The binder covered a surface of a Cytophagaceae phosphohistidine phosphatase where histidine-bearing loops, flanked by arginines, adjoin a patch of proline, serine and aromatic side chains. It was a 75-residue helical minibinder. All structures and outcomes here were computed, and none rests on a binding measurement.

Target sequence: MLDLILIRHAHAGPHIEPDFDRKLSSRGEIEAQQAAQVLKYSNHNPGLWLVSSAIRSHQTADILLESNSNLLLDRKNDPKWYEASGSLYQNYLELESCTTIYLVAHNPSISYLASYLSNTNIFMEPGNIVHLQWNKLDSWKEITKASASVNYHFYGK

Starting binder sequence: MLEEIEELLRNKDLTVEEYRKILSRIFEAAEKAGLADDLSDFSRDDKRIAKDPEEARFAARIALEYLERLLRRRR

Modelled complex:
């Protein structure tokens, strides 16, 4: 059984240079707090947190984990998620052994990955969560196009 | 302007470069509408678009869909 919880960082403030340092907006902080409640009541297992090093992704993960510290087995912050394609996201996931993964990262790559793996048209807005499941797979190396079911998509109302 | 982009995206046989040009046009439309910050992940980072035409087309399509949603919400 594999569980992938895809999280798009919440709404960010106005453009700055460098974009990598652009922070969450006040709206984005509220969005992340709402997403934290979804995680709290969704009966997820603890897992590996893979977080883009872009500041807005770090802030999103920090807010989520403030009320969900029980979901954290380990956290790996890495800038590779900031500039990677959705295909590269999948390649990076295939290197992991933890069967529950939380990925906090970016469009278009995260929406592409969600749509590719589930064969559904998924668009992730800021602060959205998509939970993909594989009931019969035990290795991330086995994930393929259209292999996942979508357990839920939280739109951040 | 967005109608022309929608027409271009009906063609599933474009190259990655052609999809990148379409994505740039979507970002320019977002800039004109004051929505560049909401779409910055799409226009700034060509590297997120793989060398695969299917992924490039997906990026352009979701950027257009997001811009259209944002424009509708401003009414």
């Amino acid at each position: 059984m594999l569980d992938l919880i895809l999280i798009r960082h919440a709404h960010a403030g106005p453009h700055i240079e460098p974009d990598f340092d652009r922070k969450l907006s006040s709206r984005g902080e509220i969005e992340a707090q709402q997403a934290a409640q979804v995680l709290k009541y969704s009966n997820h297992n603890p897992g590996l947190w893979l977080v883009s090093s872009a500041i807005r992704s770090h802030q999103t993960a920090d807010i989520l984990l403030e009320s969900n510290s029980n979901l954290l087995l380990d956290r790996k912050n890495d800038p590779k998620w900031y500039e990677a394609s959705g295909s590269l996201y999948q390649n990076y996931l295939e290197l992991e052994s933890c069967t529950t993964i939380y990925l906090v990262a970016h469009n278009p790559s995260i929406s592409y990955l969600a749509s590719y793996l589930s064969n559904t048209n998924i668009f992730m807005e800021p602060g959205n969560i998509v939970h993909l499941q594989w009931n019969k797979l035990d290795s991330w190396k086995e994930i393929t196009k259209a292999s996942a079911s979508v357990n839920y998509h939280f739109y951040g109302k | 302007m967005l109608e022309e982009i929608e027409e271009l995206l009906r063609n599933k046989d474009l190259t990655v470069e052609e999809y990148r040009k379409i994505l740039s046009r979507i970002f320019e439309a977002a800039e004109k509408a004051g929505l560049a910050d909401d779409l910055s992940d799409f226009s700034r980072d060509d590297k997120r678009i793989a060398k695969d035409p299917e992924e490039a087309r997906f990026a352009a399509r979701i950027a257009l869909e997001y811009l259209e949603r944002l424009l509708r919400r401003r009414r």

Binder helix 3 initially lay against target H9, P14, H15, R22 and R56, while helix 4 ran across target P108, Y112, F123 and E125. Each mutant was made from, and compared with, the parent, meaning the best design up to that point. Edited positions always belong to the binder.

E65->Q removed the charge from a helix 4 residue that only grazed target N121. Predicted affinity was essentially unchanged, and the edit was not kept. Q65 brushed target N121 and F123, so this peripheral site seemed indifferent to acid or amide.

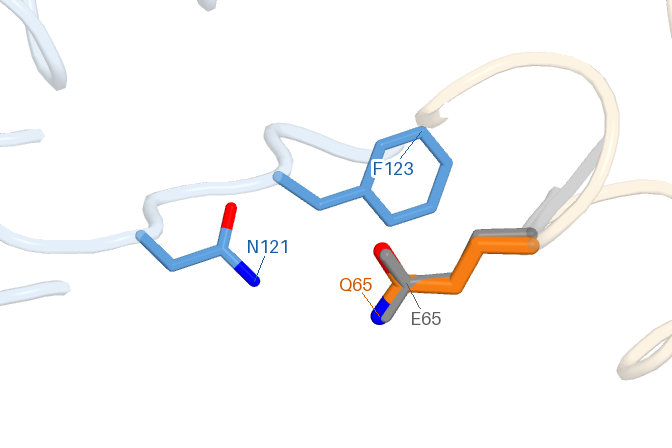
E65->Q beside target N121 and F123, with the old side chain gray, the new one orange and target residues blue. Dashes in these pictures mark polar contacts in a single prediction; some don't hold up in repeat predictions, and the text doesn't count them.

D38->N altered a helix 3 aspartate in marginal contact with target H11. The mutant was a poorer predicted binder. N38 found no stable partner, and binder K47 lost its salt bridge to target E83. The negative charge may have mattered near these basic loops, although the direct contacts explained little.

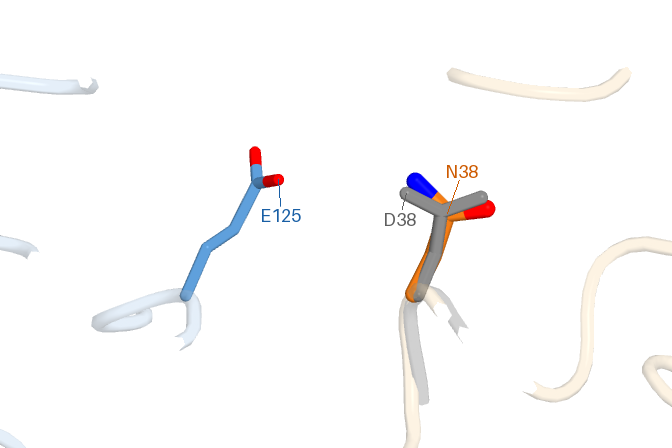
D38->N with target E125, the old binder overlaid on the new pose.

F58->Y added a hydroxyl to a helix 4 ring resting on target S111, Y112 and S115. Predicted affinity was lower. Y58 hydrogen-bonded to target S115 and the I122 backbone but left S111, and binder D37 lost its hold on target P14 and H15. The new polar bonds apparently did not repay the disturbed packing.

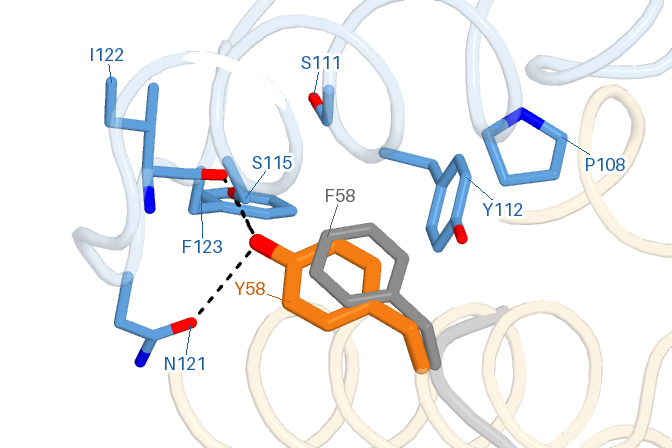
F58->Y among target S111, Y112, S115 and I122.

D41->Y replaced a helix 3 aspartate that hydrogen-bonded to target H9 and formed a salt bridge with R56, despite lying near the like-charged D19. This mutant was inferior by the score. Y41 instead leaned on target A12 and R22 and bonded to the A12 backbone, probably a poor exchange for a charge pair.

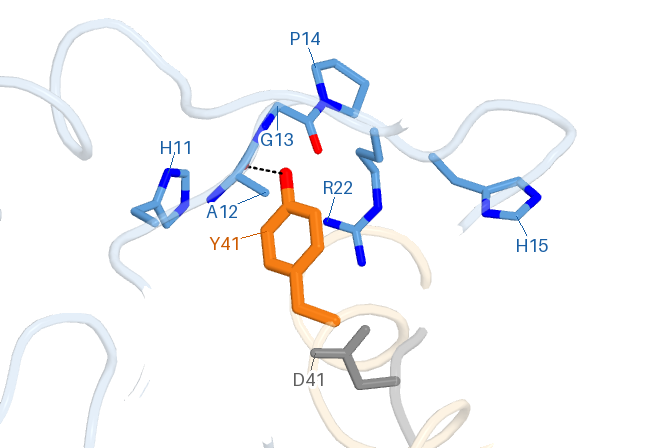
D41->Y near target A12 and R22, the old binder overlaid on the new pose.

R61->K exchanged one basic residue for another at a helix 4 position with no persistent target contact. The score hardly moved, and the parent was retained. K61 likewise engaged nothing.

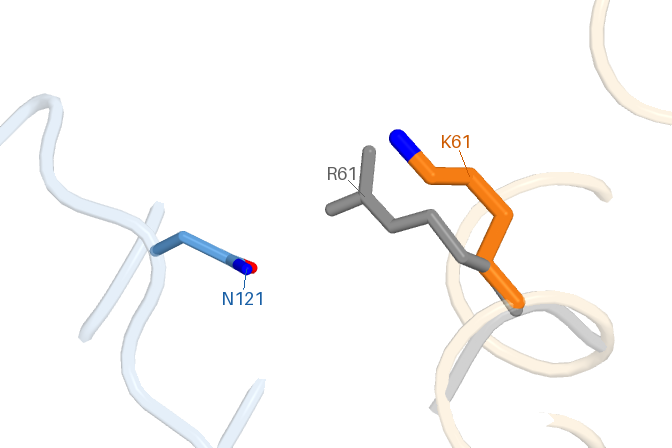
R61->K near target N121.

L8->A + K12->P changed helix 1 and the following loop, at two positions clear of the interface. The mutant was a comparable predicted binder and was set aside. Neither new residue reached the target.

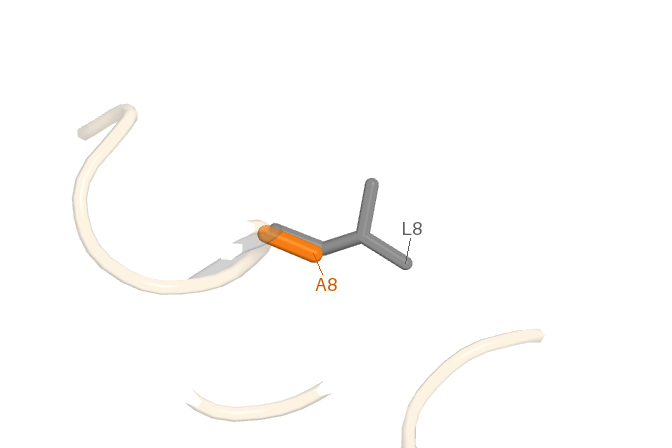
L8->A, with no target residue close enough to be drawn.

D38->V put a branched, nonpolar side chain where the aspartate had skimmed target H11. Predicted affinity fell. V38 made no lasting contact, the pose shifted, and neighboring binder D37 came away from target P14 and H15. Both replacements at 38 removed the charge, which suggested that the acid helped position helix 3.

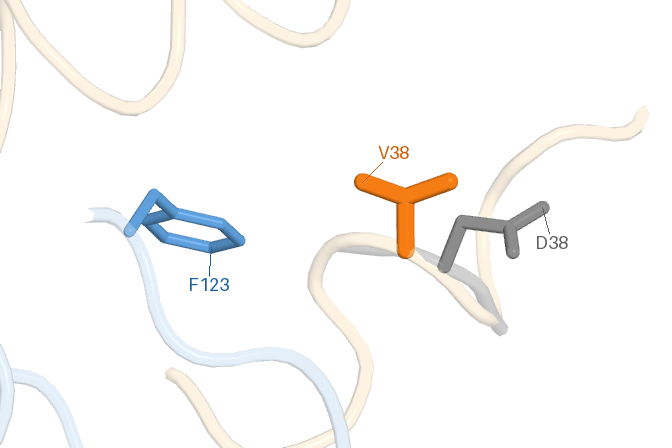
D38->V with target F123, the old binder overlaid on the new pose.

E55->R reversed the charge of a helix 4 glutamate that hydrogen-bonded to the backbone of target G86 and S87 and to the S87 side chain, while lying against G86 and Y112. The result was a far poorer predicted binder. It could not be placed with confidence, so new contacts could not be assigned. A carboxylate accepts hydrogen bonds from backbone amides and arginine cannot, so the edit probably removed an anchor.

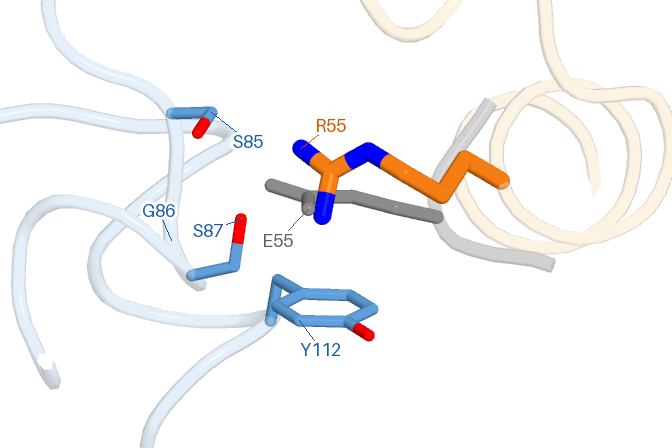
E55->R beside target S85, G86, S87 and Y112.

D41->N kept the size, but not the charge, of the aspartate bound to target H9 and R56. By the score, it was inferior to the parent. N41 lost both interactions and merely brushed target R8, H11, A12, R22 and P126. Together with the tyrosine mutant, this pointed to a need for negative charge rather than just a small polar group.

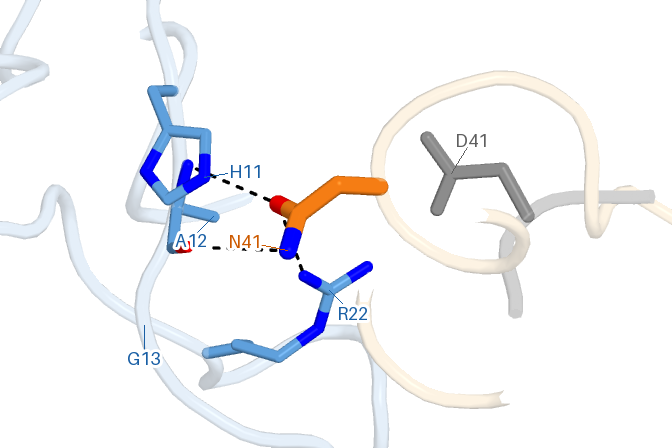
D41->N near target H11, A12 and R22, the old binder overlaid on the new pose.

K47->N + F58->Q replaced a loop lysine paired with target E83 and the ring seated on target S111, Y112 and S115. Predicted affinity was lower. N47 had no steady partner, Q58 kept only Y112, and in the shifted pose binder D41 lost its bridge to target R56. Lost charge pairing, lost aromatic packing or both could have been responsible.

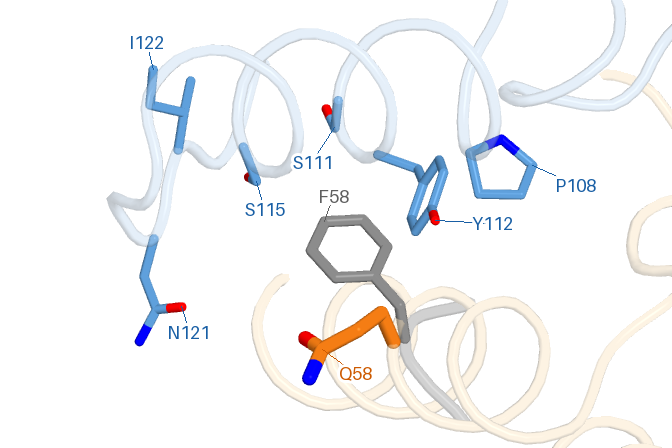
F58->Q among target S111, Y112 and S115.

D45->F + Y66->E changed a loop aspartate that lightly touched target Y82 and E83, and a helix 4 tyrosine lying on target F123 and E125. This mutant was a better predicted binder and became the parent. F45 settled against target N107 and P108, and E66 formed a salt bridge with R8. Binder R44 also gained a salt bridge to target D19 and bonded to and packed against Y82, while binder F42 left target P108. Covering the proline and pairing with the arginine were both plausible benefits, but the two edits were not tested separately.

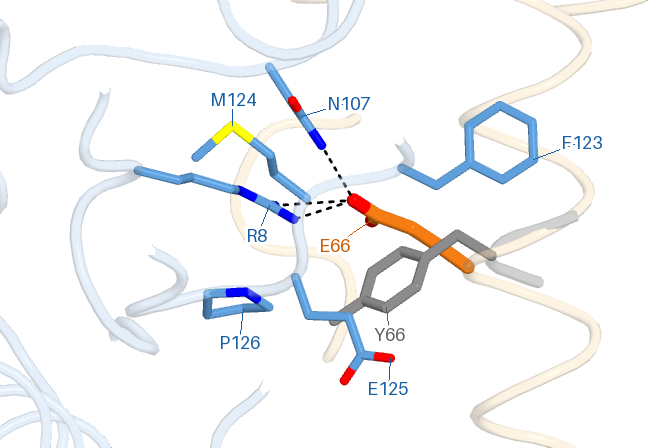
Y66->E near target R8, F123 and E125.

S40->L enlarged a helix 3 serine whose backbone hydrogen-bonded to target R22 in the new parent. Predicted affinity was much lower. No reliable pose emerged. Although leucine has the same backbone, its greasy bulk may not have fitted beside the target's polar loops.

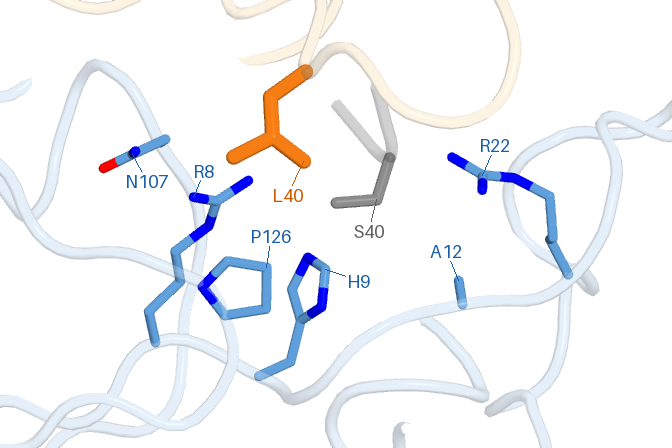
S40->L near target H9, A12 and R22, the mutant overlaid on the parent's pose.

E65->Q was tried again, now that the glutamate rested on target F123. The mutant was level with the parent by the score and was not adopted. Q65 touched F123 only lightly while binder E66 gained packing there, and the charge at 65 again seemed dispensable.

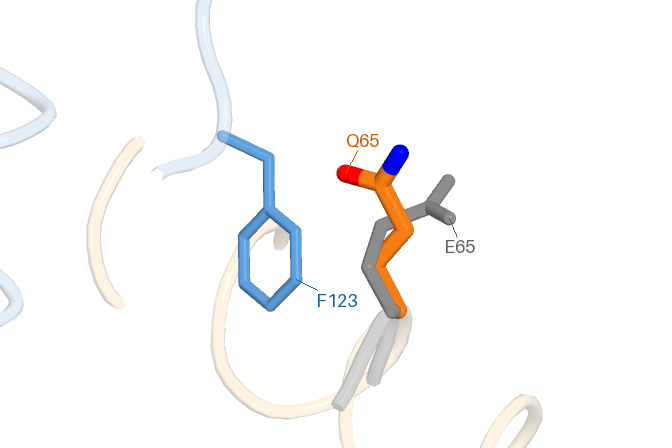
E65->Q beside target F123.

R69->L replaced a helix 4 arginine that lay against target E125 and formed a salt bridge with it. Predicted affinity was higher, and the edit was carried forward. L69 still packed on E125, while binder I62 gained contact with target P108 and binder E66 with target F123. Some contacts of binder D37 and F58 lapsed. A compact nonpolar side chain may have let helix 4 seat better, outweighing the lost bridge.

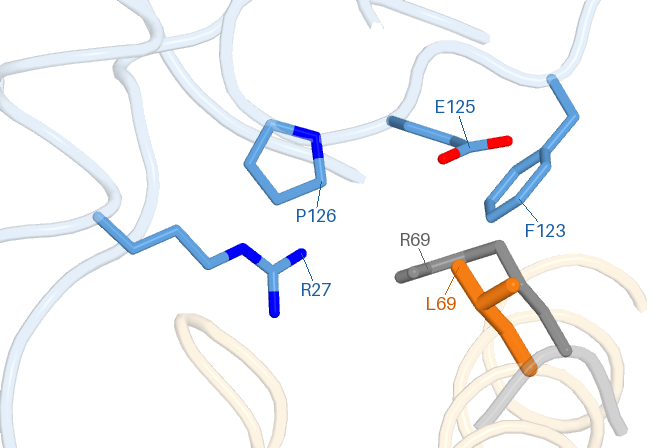
R69->L near target R27, F123 and E125.

F42->Y added a hydroxyl to a helix 3 ring that no longer held any stable target contact. The mutant was superior by the score and became the parent. Y42 hydrogen-bonded to target N107 and packed on N107 and P108. Binder D37 regained target P14 and its bond to the H15 backbone, and binder D38 bonded to target H11, although binder S40, D41 and R44 each lost a polar contact. The hydroxyl probably fixed the ring in place and steadied the helix.

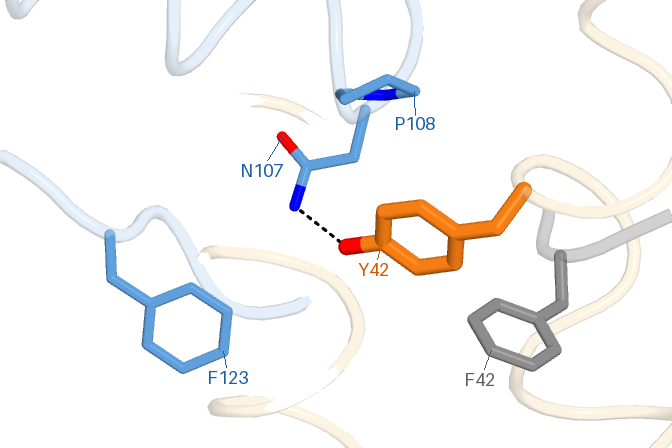
F42->Y beside target N107, P108 and F123.

E66->F put an aromatic ring in place of the glutamate that bridged to target R8 and lay on F123. It gave a much poorer predicted binder. F66 packed only on target E125, and binder Y42 lost target P108. Leaving R8 without this partner was the likely cost, consistent with the earlier gain when tyrosine gave way to glutamate in the double mutant.

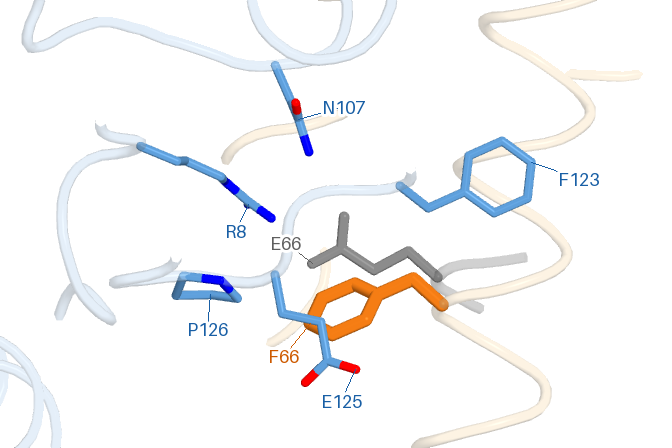
E66->F near target R8, F123 and E125.

R74->Q neutralized a residue at the end of helix 4 that had no regular contact with the target. Predicted affinity stayed about the same, and the parent stood. Q74 also remained outside the interface.

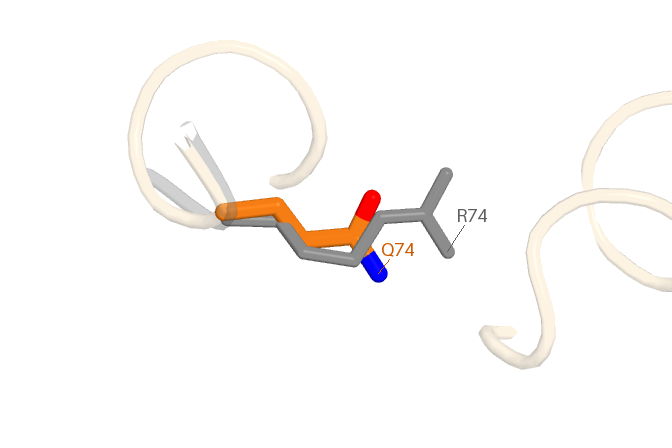
R74->Q, with no target residue close enough to be drawn.

The best design overall carried F42->Y + D45->F + Y66->E + R69->L. It was a far better predicted binder than the starting design, and its interface was modelled with confidence.

Final binder sequence: MLEEIEELLRNKDLTVEEYRKILSRIFEAAEKAGLADDLSDYSRFDKRIAKDPEEARFAARIALEELELLLRRRR

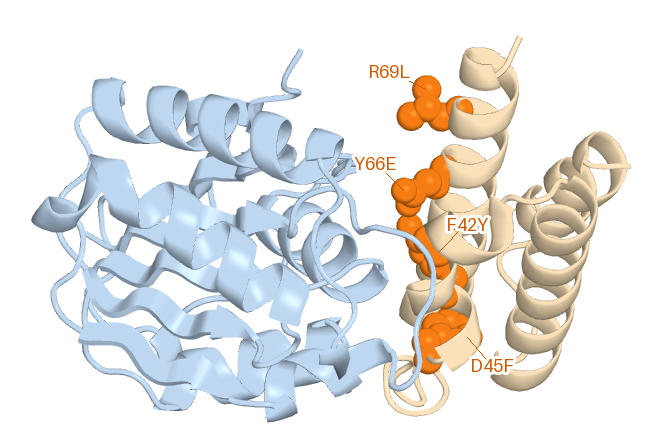
The final complex, with the target pale blue, the binder pale orange and side chains that differ from the start as orange spheres.

The predictions favored acidic binder side chains at the main polar anchors: D41 for target H9 and R56, E55 for the target G86 and S87 backbone, and E66 for target R8, with D38 in support near target H11. Between these they favored aromatic packing, with Y42 on target N107 and P108 and an unmodified F58 on target S111, Y112 and S115. Binder F45 also covered target P108, although its own contribution was not isolated. Leucine was preferred to arginine at binder position 69, beside target F123 and E125, and serine to leucine at 40, beside target R22. The edits tried at binder positions 8, 12, 61, 65 and 74 made little difference. The changes to avoid, by these predictions, were neutralizing or reversing the anchoring acids, adding nonpolar bulk at 40, and making 58 more polar.